Biochemist: The target is a HAD family hydrolase from Prevotellaceae: MEKLKNIKAIAFDADDTLWALQNYFEDVEHEYCELLAEYGKEKEISAALFETESKNMADLGYGCKAFTISLVENAVKVSHGKVEANVIAQIVDLGKSLLHLDAKPLEGVEKTLACFREMKKYKLAVFTKGELMDQENKLWRSGLQRYFDVVTIVSDKTPKAYHRLCRELDVTPDELVMVGNSLGV

The starting minibinder is: SEEVEKLLKELDKLVKEESENFMGFLMILAAIYSKMDEKDRKEMEEKLDEYLAKMSEEQRKRQ

Modelled complex:
Amino acid sequence: MEKLKNIKAIAFDADDTLWALQNYFEDVEHEYCELLAEYGKEKEISAALFETESKNMADLGYGCKAFTISLVENAVKVSHGKVEANVIAQIVDLGKSLLHLDAKPLEGVEKTLACFREMKKYKLAVFTKGELMDQENKLWRSGLQRYFDVVTIVSDKTPKAYHRLCRELDVTPDELVMVGNSLGV
Amino acid sequence: SEEVEKLLKELDKLVKEESENFMGFLMILAAIYSKMDEKDRKEMEEKLDEYLAKMSEEQRKRQ
Repeated sequence: MEKLKNIKAIAFDADDTLWALQNYFEDVEHEYCELLAEYGKEKEISAALFETESKNMADLGYGCKAFTISLVENAVKVSHGKVEANVIAQIVDLGKSLLHLDAKPLEGVEKTLACFREMKKYKLAVFTKGELMDQENKLWRSGLQRYFDVVTIVSDKTPKAYHRLCRELDVTPDELVMVGNSLGV
Repeated sequence: SEEVEKLLKELDKLVKEESENFMGFLMILAAIYSKMDEKDRKEMEEKLDEYLAKMSEEQRKRQ
């Protein structure tokens, strides 16, 4: 019975929607497990890392810094404190490498954003969870920032964060649609 | 053209399946839209409006 509202804004997730991220995390974890191979099999080290990350979520939240702390913490744990300092340095470098990704737009993304700008019907926004500096830097390196009217970076996608996005776009919730990857829709 | 018809078939498939790949849907639409004349663009924009409104409503129900 309700009338369909005219959509006035499209908000995009960033990581794994505009550019790849998850496979870089997976690559880092694989190399990390190789660095620690004398202390266990990859499956065992990976499971221990997941446990460490899960325990750290409440205090550290989501992001590359939290992940790097968990990598180091887990390395000390699985080695029973025997991991060498030079291995720890390599682990820190691995975690930091995620902060310097090129954030190259996924195939078709830039052309799609350009098309929607040309239509002149929709405000375009980024709405993403993450660390402010990391997300801003990735957006800048991607060259995609010029397509967006609003960039909203939050620590968590709560109802308050959603309403903040609506206010910044000057739309009601009925006038907004969100776009993410198949896992984060 | 034959290329446009193929893309329209893919778009219809994604809509019918209510595909979770919203970005994929938008990419196909963008590729077709640039190749359409003004009449076809207006028709496509109307279908897009309906699709986006439906997705927005579904997203709000999930919250």

Structural biologist: Every structure and every effect on binding here comes from computation, not experiment.

Biochemist: Tell me if L26A with Q59M compromises binding.

Structural biologist: Yes, severely, by prediction. The parent's L26 nestles against the target's F12, F116 and V179, while its Q59 hydrogen-bonds to the backbone of target M178. The mutant has no reliable placement. Alanine may leave a hydrophobic cavity, but either swap could contribute.

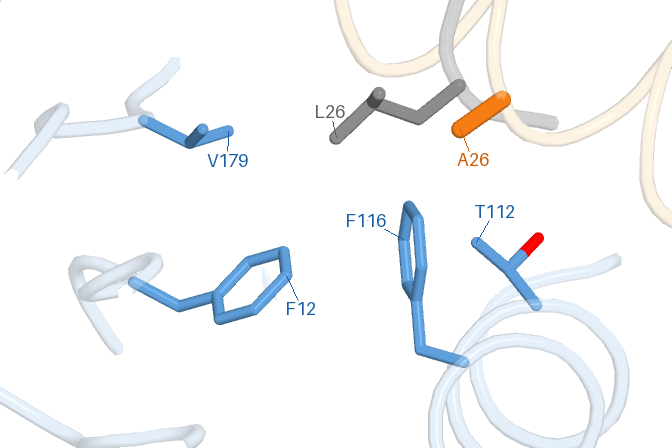
L26A beside target F12, F116 and V179, with the old side chain gray, the new one orange and target residues blue. Throughout, dashed lines are the polar contacts of just the one model drawn; a bond that most other predictions lack is treated as absent in the text.

Biochemist: Would you expect L52D with R62Y to destabilise the complex?

Structural biologist: Yes, greatly; no convincing complex is predicted. Binder R62 has no stable contact, whereas L52 lies against the target's I7 and Y122. A charge in that greasy spot is the likelier problem.

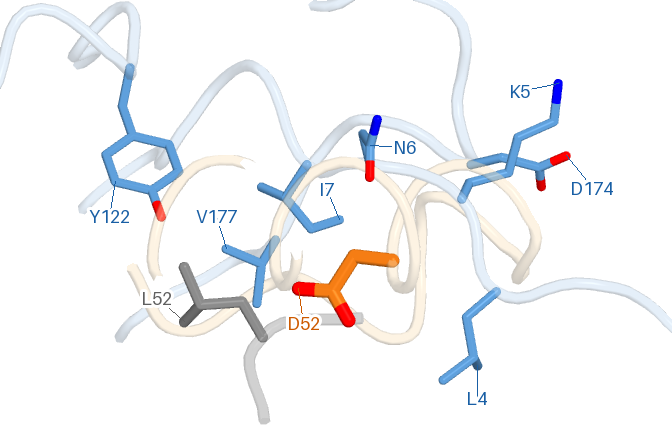
L52D, overlaid on the parent's pose, near target I7 and Y122.

Biochemist: If the A30G, D49T, L52W mutant were made, would it lose grip?

Structural biologist: Yes, its predicted grip loosens sharply. Tryptophan adds contact with target I10 and V177, but threonine gives up D49's salt bridge to target K121 and hydrogen bond to Y122. Glycine loses alanine's fit against target T112 and C115, and may weaken the helix.

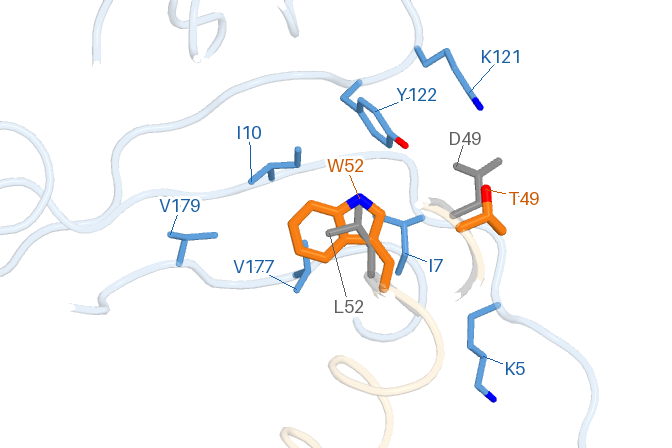
L52W and D49T near target I7, K121 and Y122.

Biochemist: In which direction do F22H, L26E and S56G push binding?

Structural biologist: Steeply downward in the prediction, leaving no trustworthy pose. The parent's F22 and L26 both cover target V179, a nonpolar surface that probably suits neither histidine nor glutamate. Glycine also removes serine's hydrogen bond to the backbone of target L176.

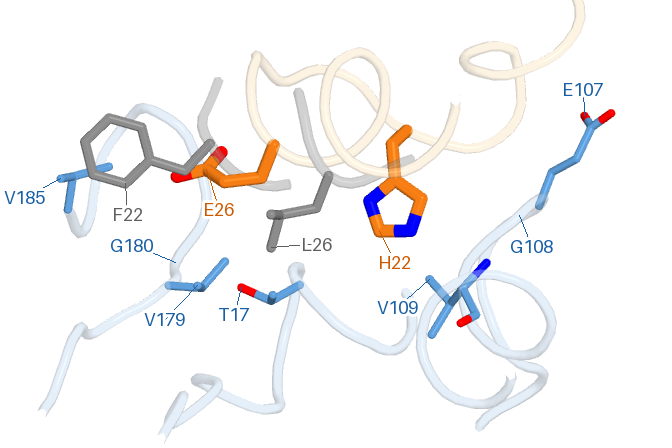
L26E and F22H, overlaid on the parent's pose, near target V109 and V179.

Biochemist: Tell me if M27K, Y33K and R60S compromise binding.

Structural biologist: Yes, predicted binding falls drastically, and the pose is uncertain. In the parent, M27 meets target G108 and V109, Y33 meets C115 and M119, and R60 meets P173 and D174. The lysines plausibly fit poorly on those first two uncharged patches.

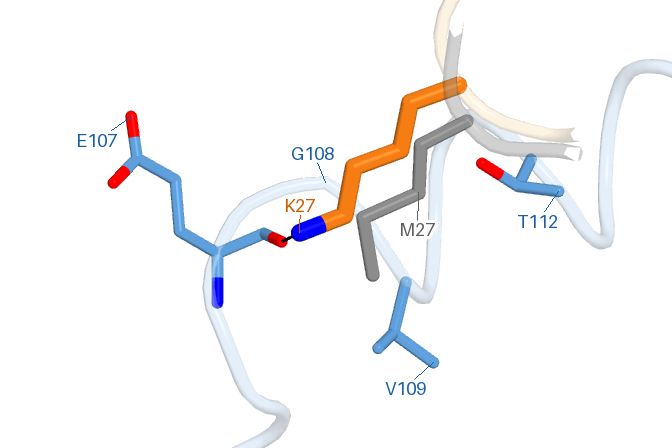
M27K near target G108 and V109.

Biochemist: Would you expect M27I, L52W and R60D to destabilise the complex?

Structural biologist: Yes, it is likely destabilised. Tryptophan reaches further, to target I10, F116 and V177, and hydrogen-bonds to Y122. But binder D49 and S56 lose their hydrogen bonds, I27 misses target V109, and D60 loses arginine's contacts. The bulky ring may crowd its neighbours.

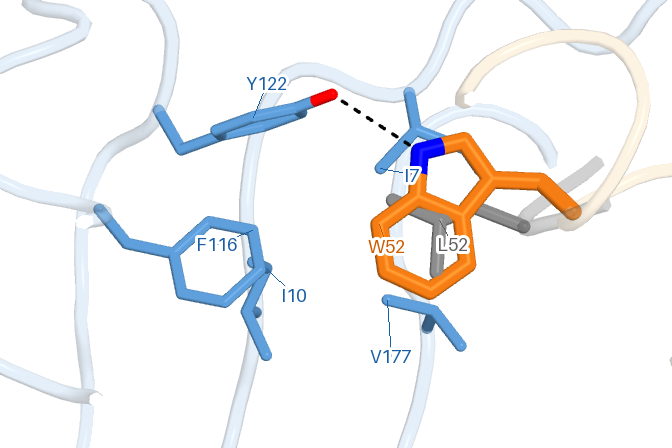
L52W among target I7, I10, F116, Y122 and V177.

Biochemist: Would an A30Q, L52I, S56N mutant lose grip?

Structural biologist: Yes, it is predicted to loosen greatly, with no dependable pose. Glutamine may be too long for alanine's place against target T112 and C115. Isoleucine branches differently against target I7, and asparagine might disturb serine's backbone bond. I can't separate these effects.

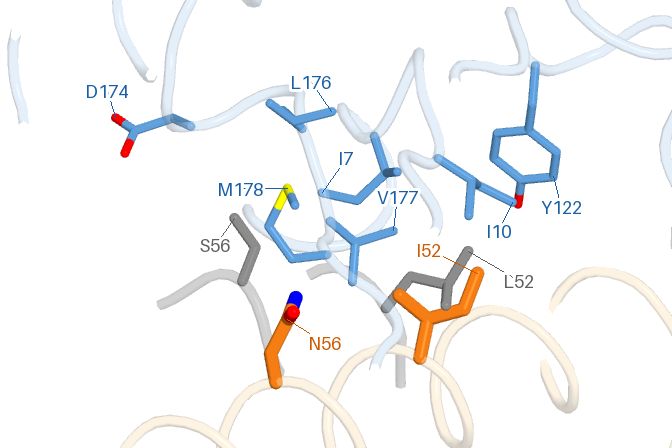
L52I and S56N near target I7, Y122 and L176.

Biochemist: Which way do M23L, M27E and Q59M push binding?

Structural biologist: Nowhere much; predicted binding stays about level, and the parent stays. The pose shifts. Binder L23 keeps target V179 and gains T17, but loses F12, V109 and T112, while E27 meets G108 and T112. Binder M59 leaves the target, but D49 gains a bond to the backbone of target I7, perhaps compensating.

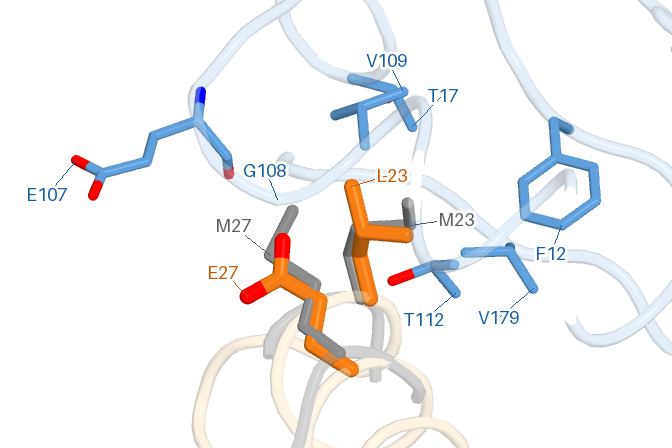
M23L and M27E near target T17, G108, T112 and V179.

Biochemist: Tell me if F22I, A30N and R62V compromise binding.

Structural biologist: Yes, predicted binding weakens. Binder I22 still meets target V179, and V62 only grazes the target. Asparagine reaches target F116, but binder L26 loses F12 and L48 loses F116. The larger, polar residue at 30 may wedge the surfaces apart.

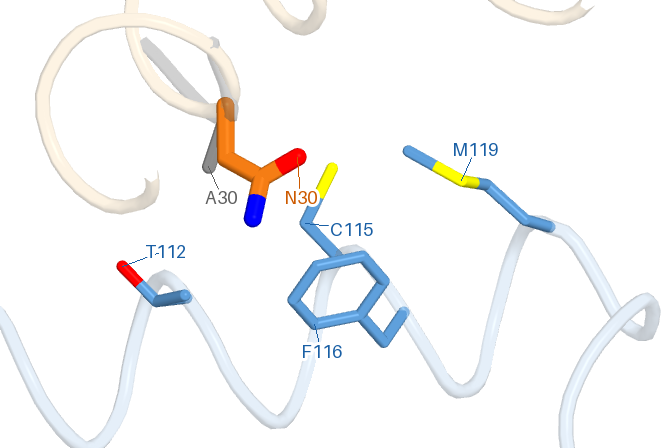
A30N beside target T112, C115 and F116.

Biochemist: Would you expect M23Y with L52E to destabilise the complex?

Structural biologist: Yes, heavily; the prediction finds no credible arrangement. The parent's flexible M23 fits among target F12, V109, T112 and V179, where a rigid ring may not. Glutamate brings charge to the hydrophobic site by target I7.

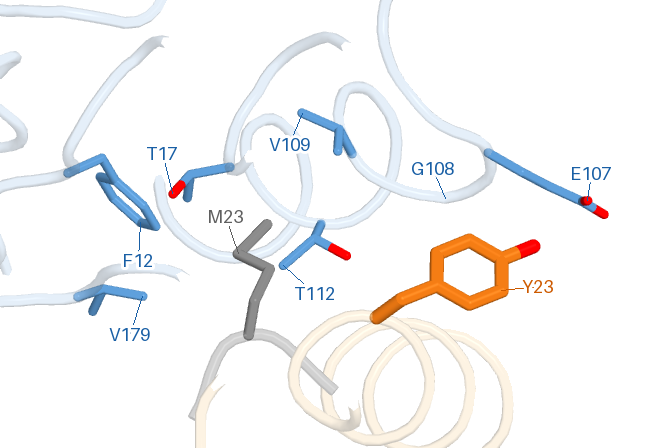
M23Y, overlaid on the parent's pose, near target F12, V109 and V179.

Biochemist: Would an M27I, L29V, A53I mutant lose grip?

Structural biologist: No, its predicted grip tightens, and it becomes the parent. Binder I27 keeps only target G108, and V29 loses leucine's faint contacts. Binder I53 rests against target K5 and N6, where alanine hardly reached the surface. That added contact may help, though no swap is isolated.

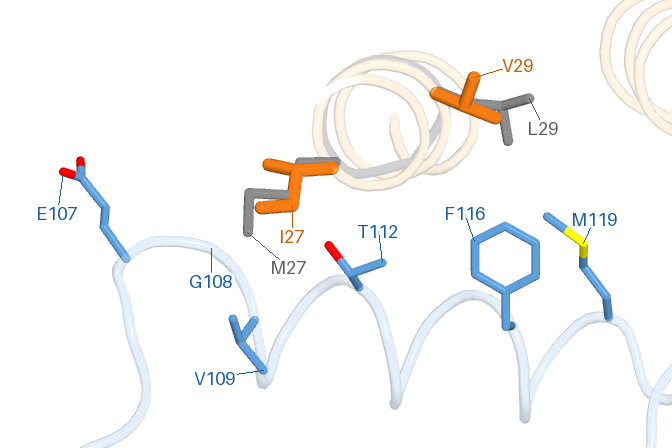
M27I and L29V near target G108, V109 and F116.

Biochemist: In which direction do A30P, L52V and S56Q push binding?

Structural biologist: Far downward, by prediction. Binder V52 and Q56 find new contacts, but the pose shifts and M23 loses target F12 and T17. Position 30 moves from target T112 and C115 to G108 and K111, possibly because proline distorts the helix.

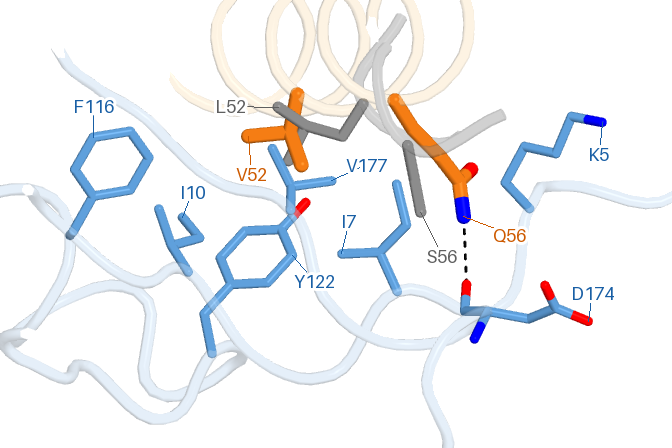
L52V and S56Q near target I7, D174 and V177.

Biochemist: Tell me if K47H with Q59I compromises binding.

Structural biologist: It doesn't; predicted binding strengthens, giving a new parent. Neither new residue holds a target contact, and glutamine's bond to target M178 goes. Nearby, binder L48 trades target F116 for Y122, E45 trades K121 for M119, and D49 bonds to the backbone of N6. Any benefit looks indirect.

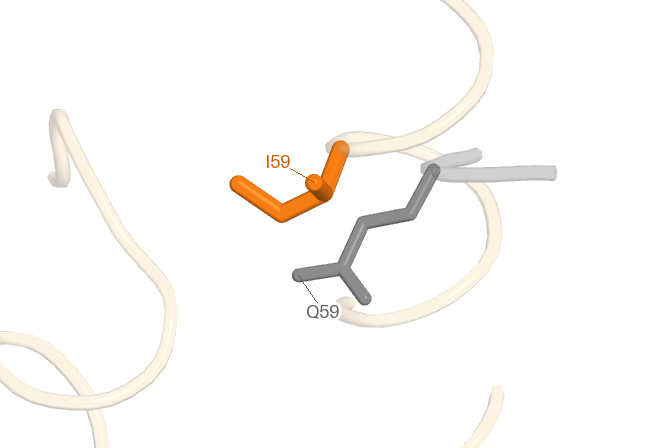
Q59I, with the old binder overlaid on the new pose and no target residue near enough to draw.

Biochemist: Would you expect S19N, E20M and N21T to destabilise the complex?

Structural biologist: No, it is likely stabilised, and all three swaps are carried forward. These binder loop positions make no lasting target contact before or after, so contacts don't explain the gain.

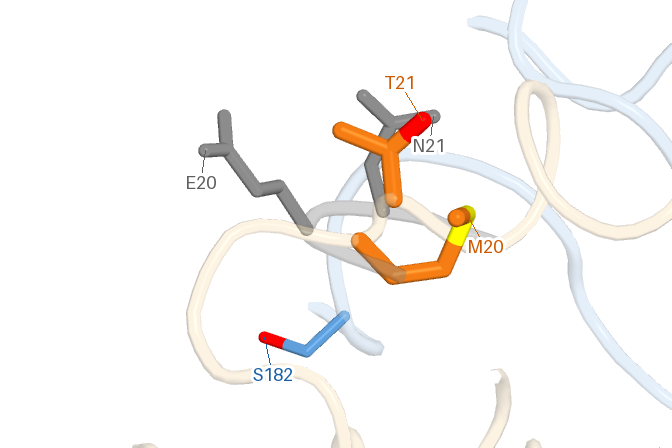
N21T and E20M near target S182.

Biochemist: Would a V29K, A30Y mutant lose grip?

Structural biologist: Yes, dramatically in the prediction, with no reliable pose. The parent's V29 only brushes target F116, but its A30 sits snugly against T112 and C115. Tyrosine probably lacks room there, and lysine adds charge beside a hydrophobic patch.

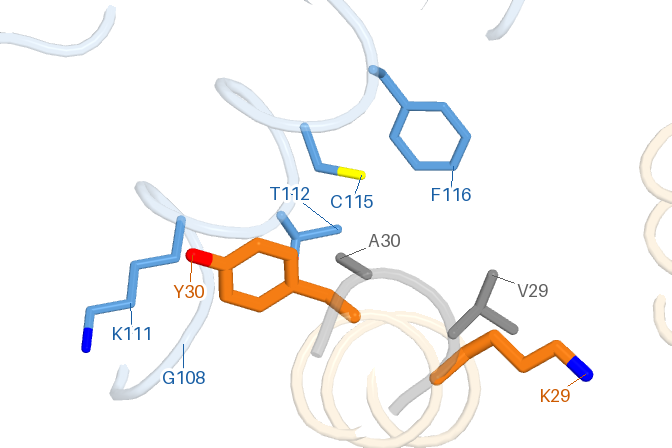
A30Y and V29K near target T112, C115 and F116.

Biochemist: Which way do I27N, L48N and I53D push binding?

Structural biologist: Sharply downward; no well-defined complex is predicted. The parent's I27 touches target G108, its L48 touches M119 and Y122, and its I53 touches I7. Making all three polar probably sacrifices too much hydrophobic contact.

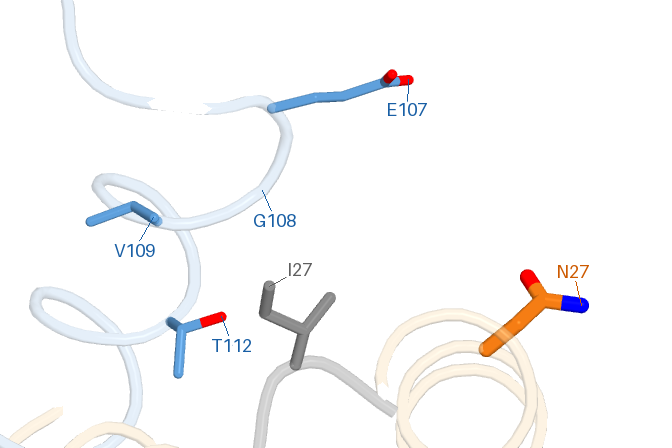
I27N, overlaid on the parent's pose, near target G108 and V109.

Biochemist: Which design comes out best?

Structural biologist: The one carrying S19N, E20M, N21T, M27I, L29V, K47H, A53I and Q59I. It has a confidently modelled interface and far better predicted binding than the start: SEEVEKLLKELDKLVKEENMTFMGFLIIVAAIYSKMDEKDRKEMEEHLDEYLIKMSEEIRKRQ

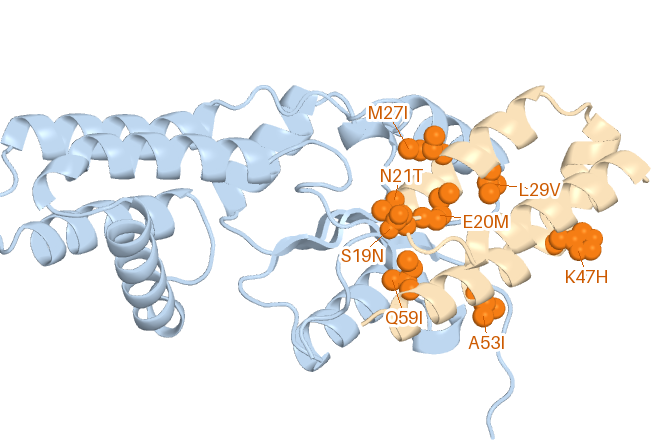
The final complex, with the target pale blue, the binder pale orange and changed side chains as orange spheres.

Biochemist: What does this target want from a binder?

Structural biologist: The predictions favor two helices presenting a mostly hydrophobic face. On one, binder F22, M23 and L26 cover the target's F12, F116 and V179 patch, small A30 fits against T112 and C115, and Y33 meets C115 and M119. On the other, binder L48, L52 and I53 cover target M119, Y122, I7 and I10. Binder D49 supplies the polar anchor, with a salt bridge to target K121 and hydrogen bonds to Y122 and the I7 backbone. Positions 27 and 59 are more forgiving.

Since the swaps always come in groups, the cautions are inferences. The predictions favor keeping alanine at 30 and leucine at 26 and 52, and avoiding charged or polar replacements in the hydrophobic face, proline or glycine in the contacting helices, and extra bulk that gains contacts at its neighbours' expense.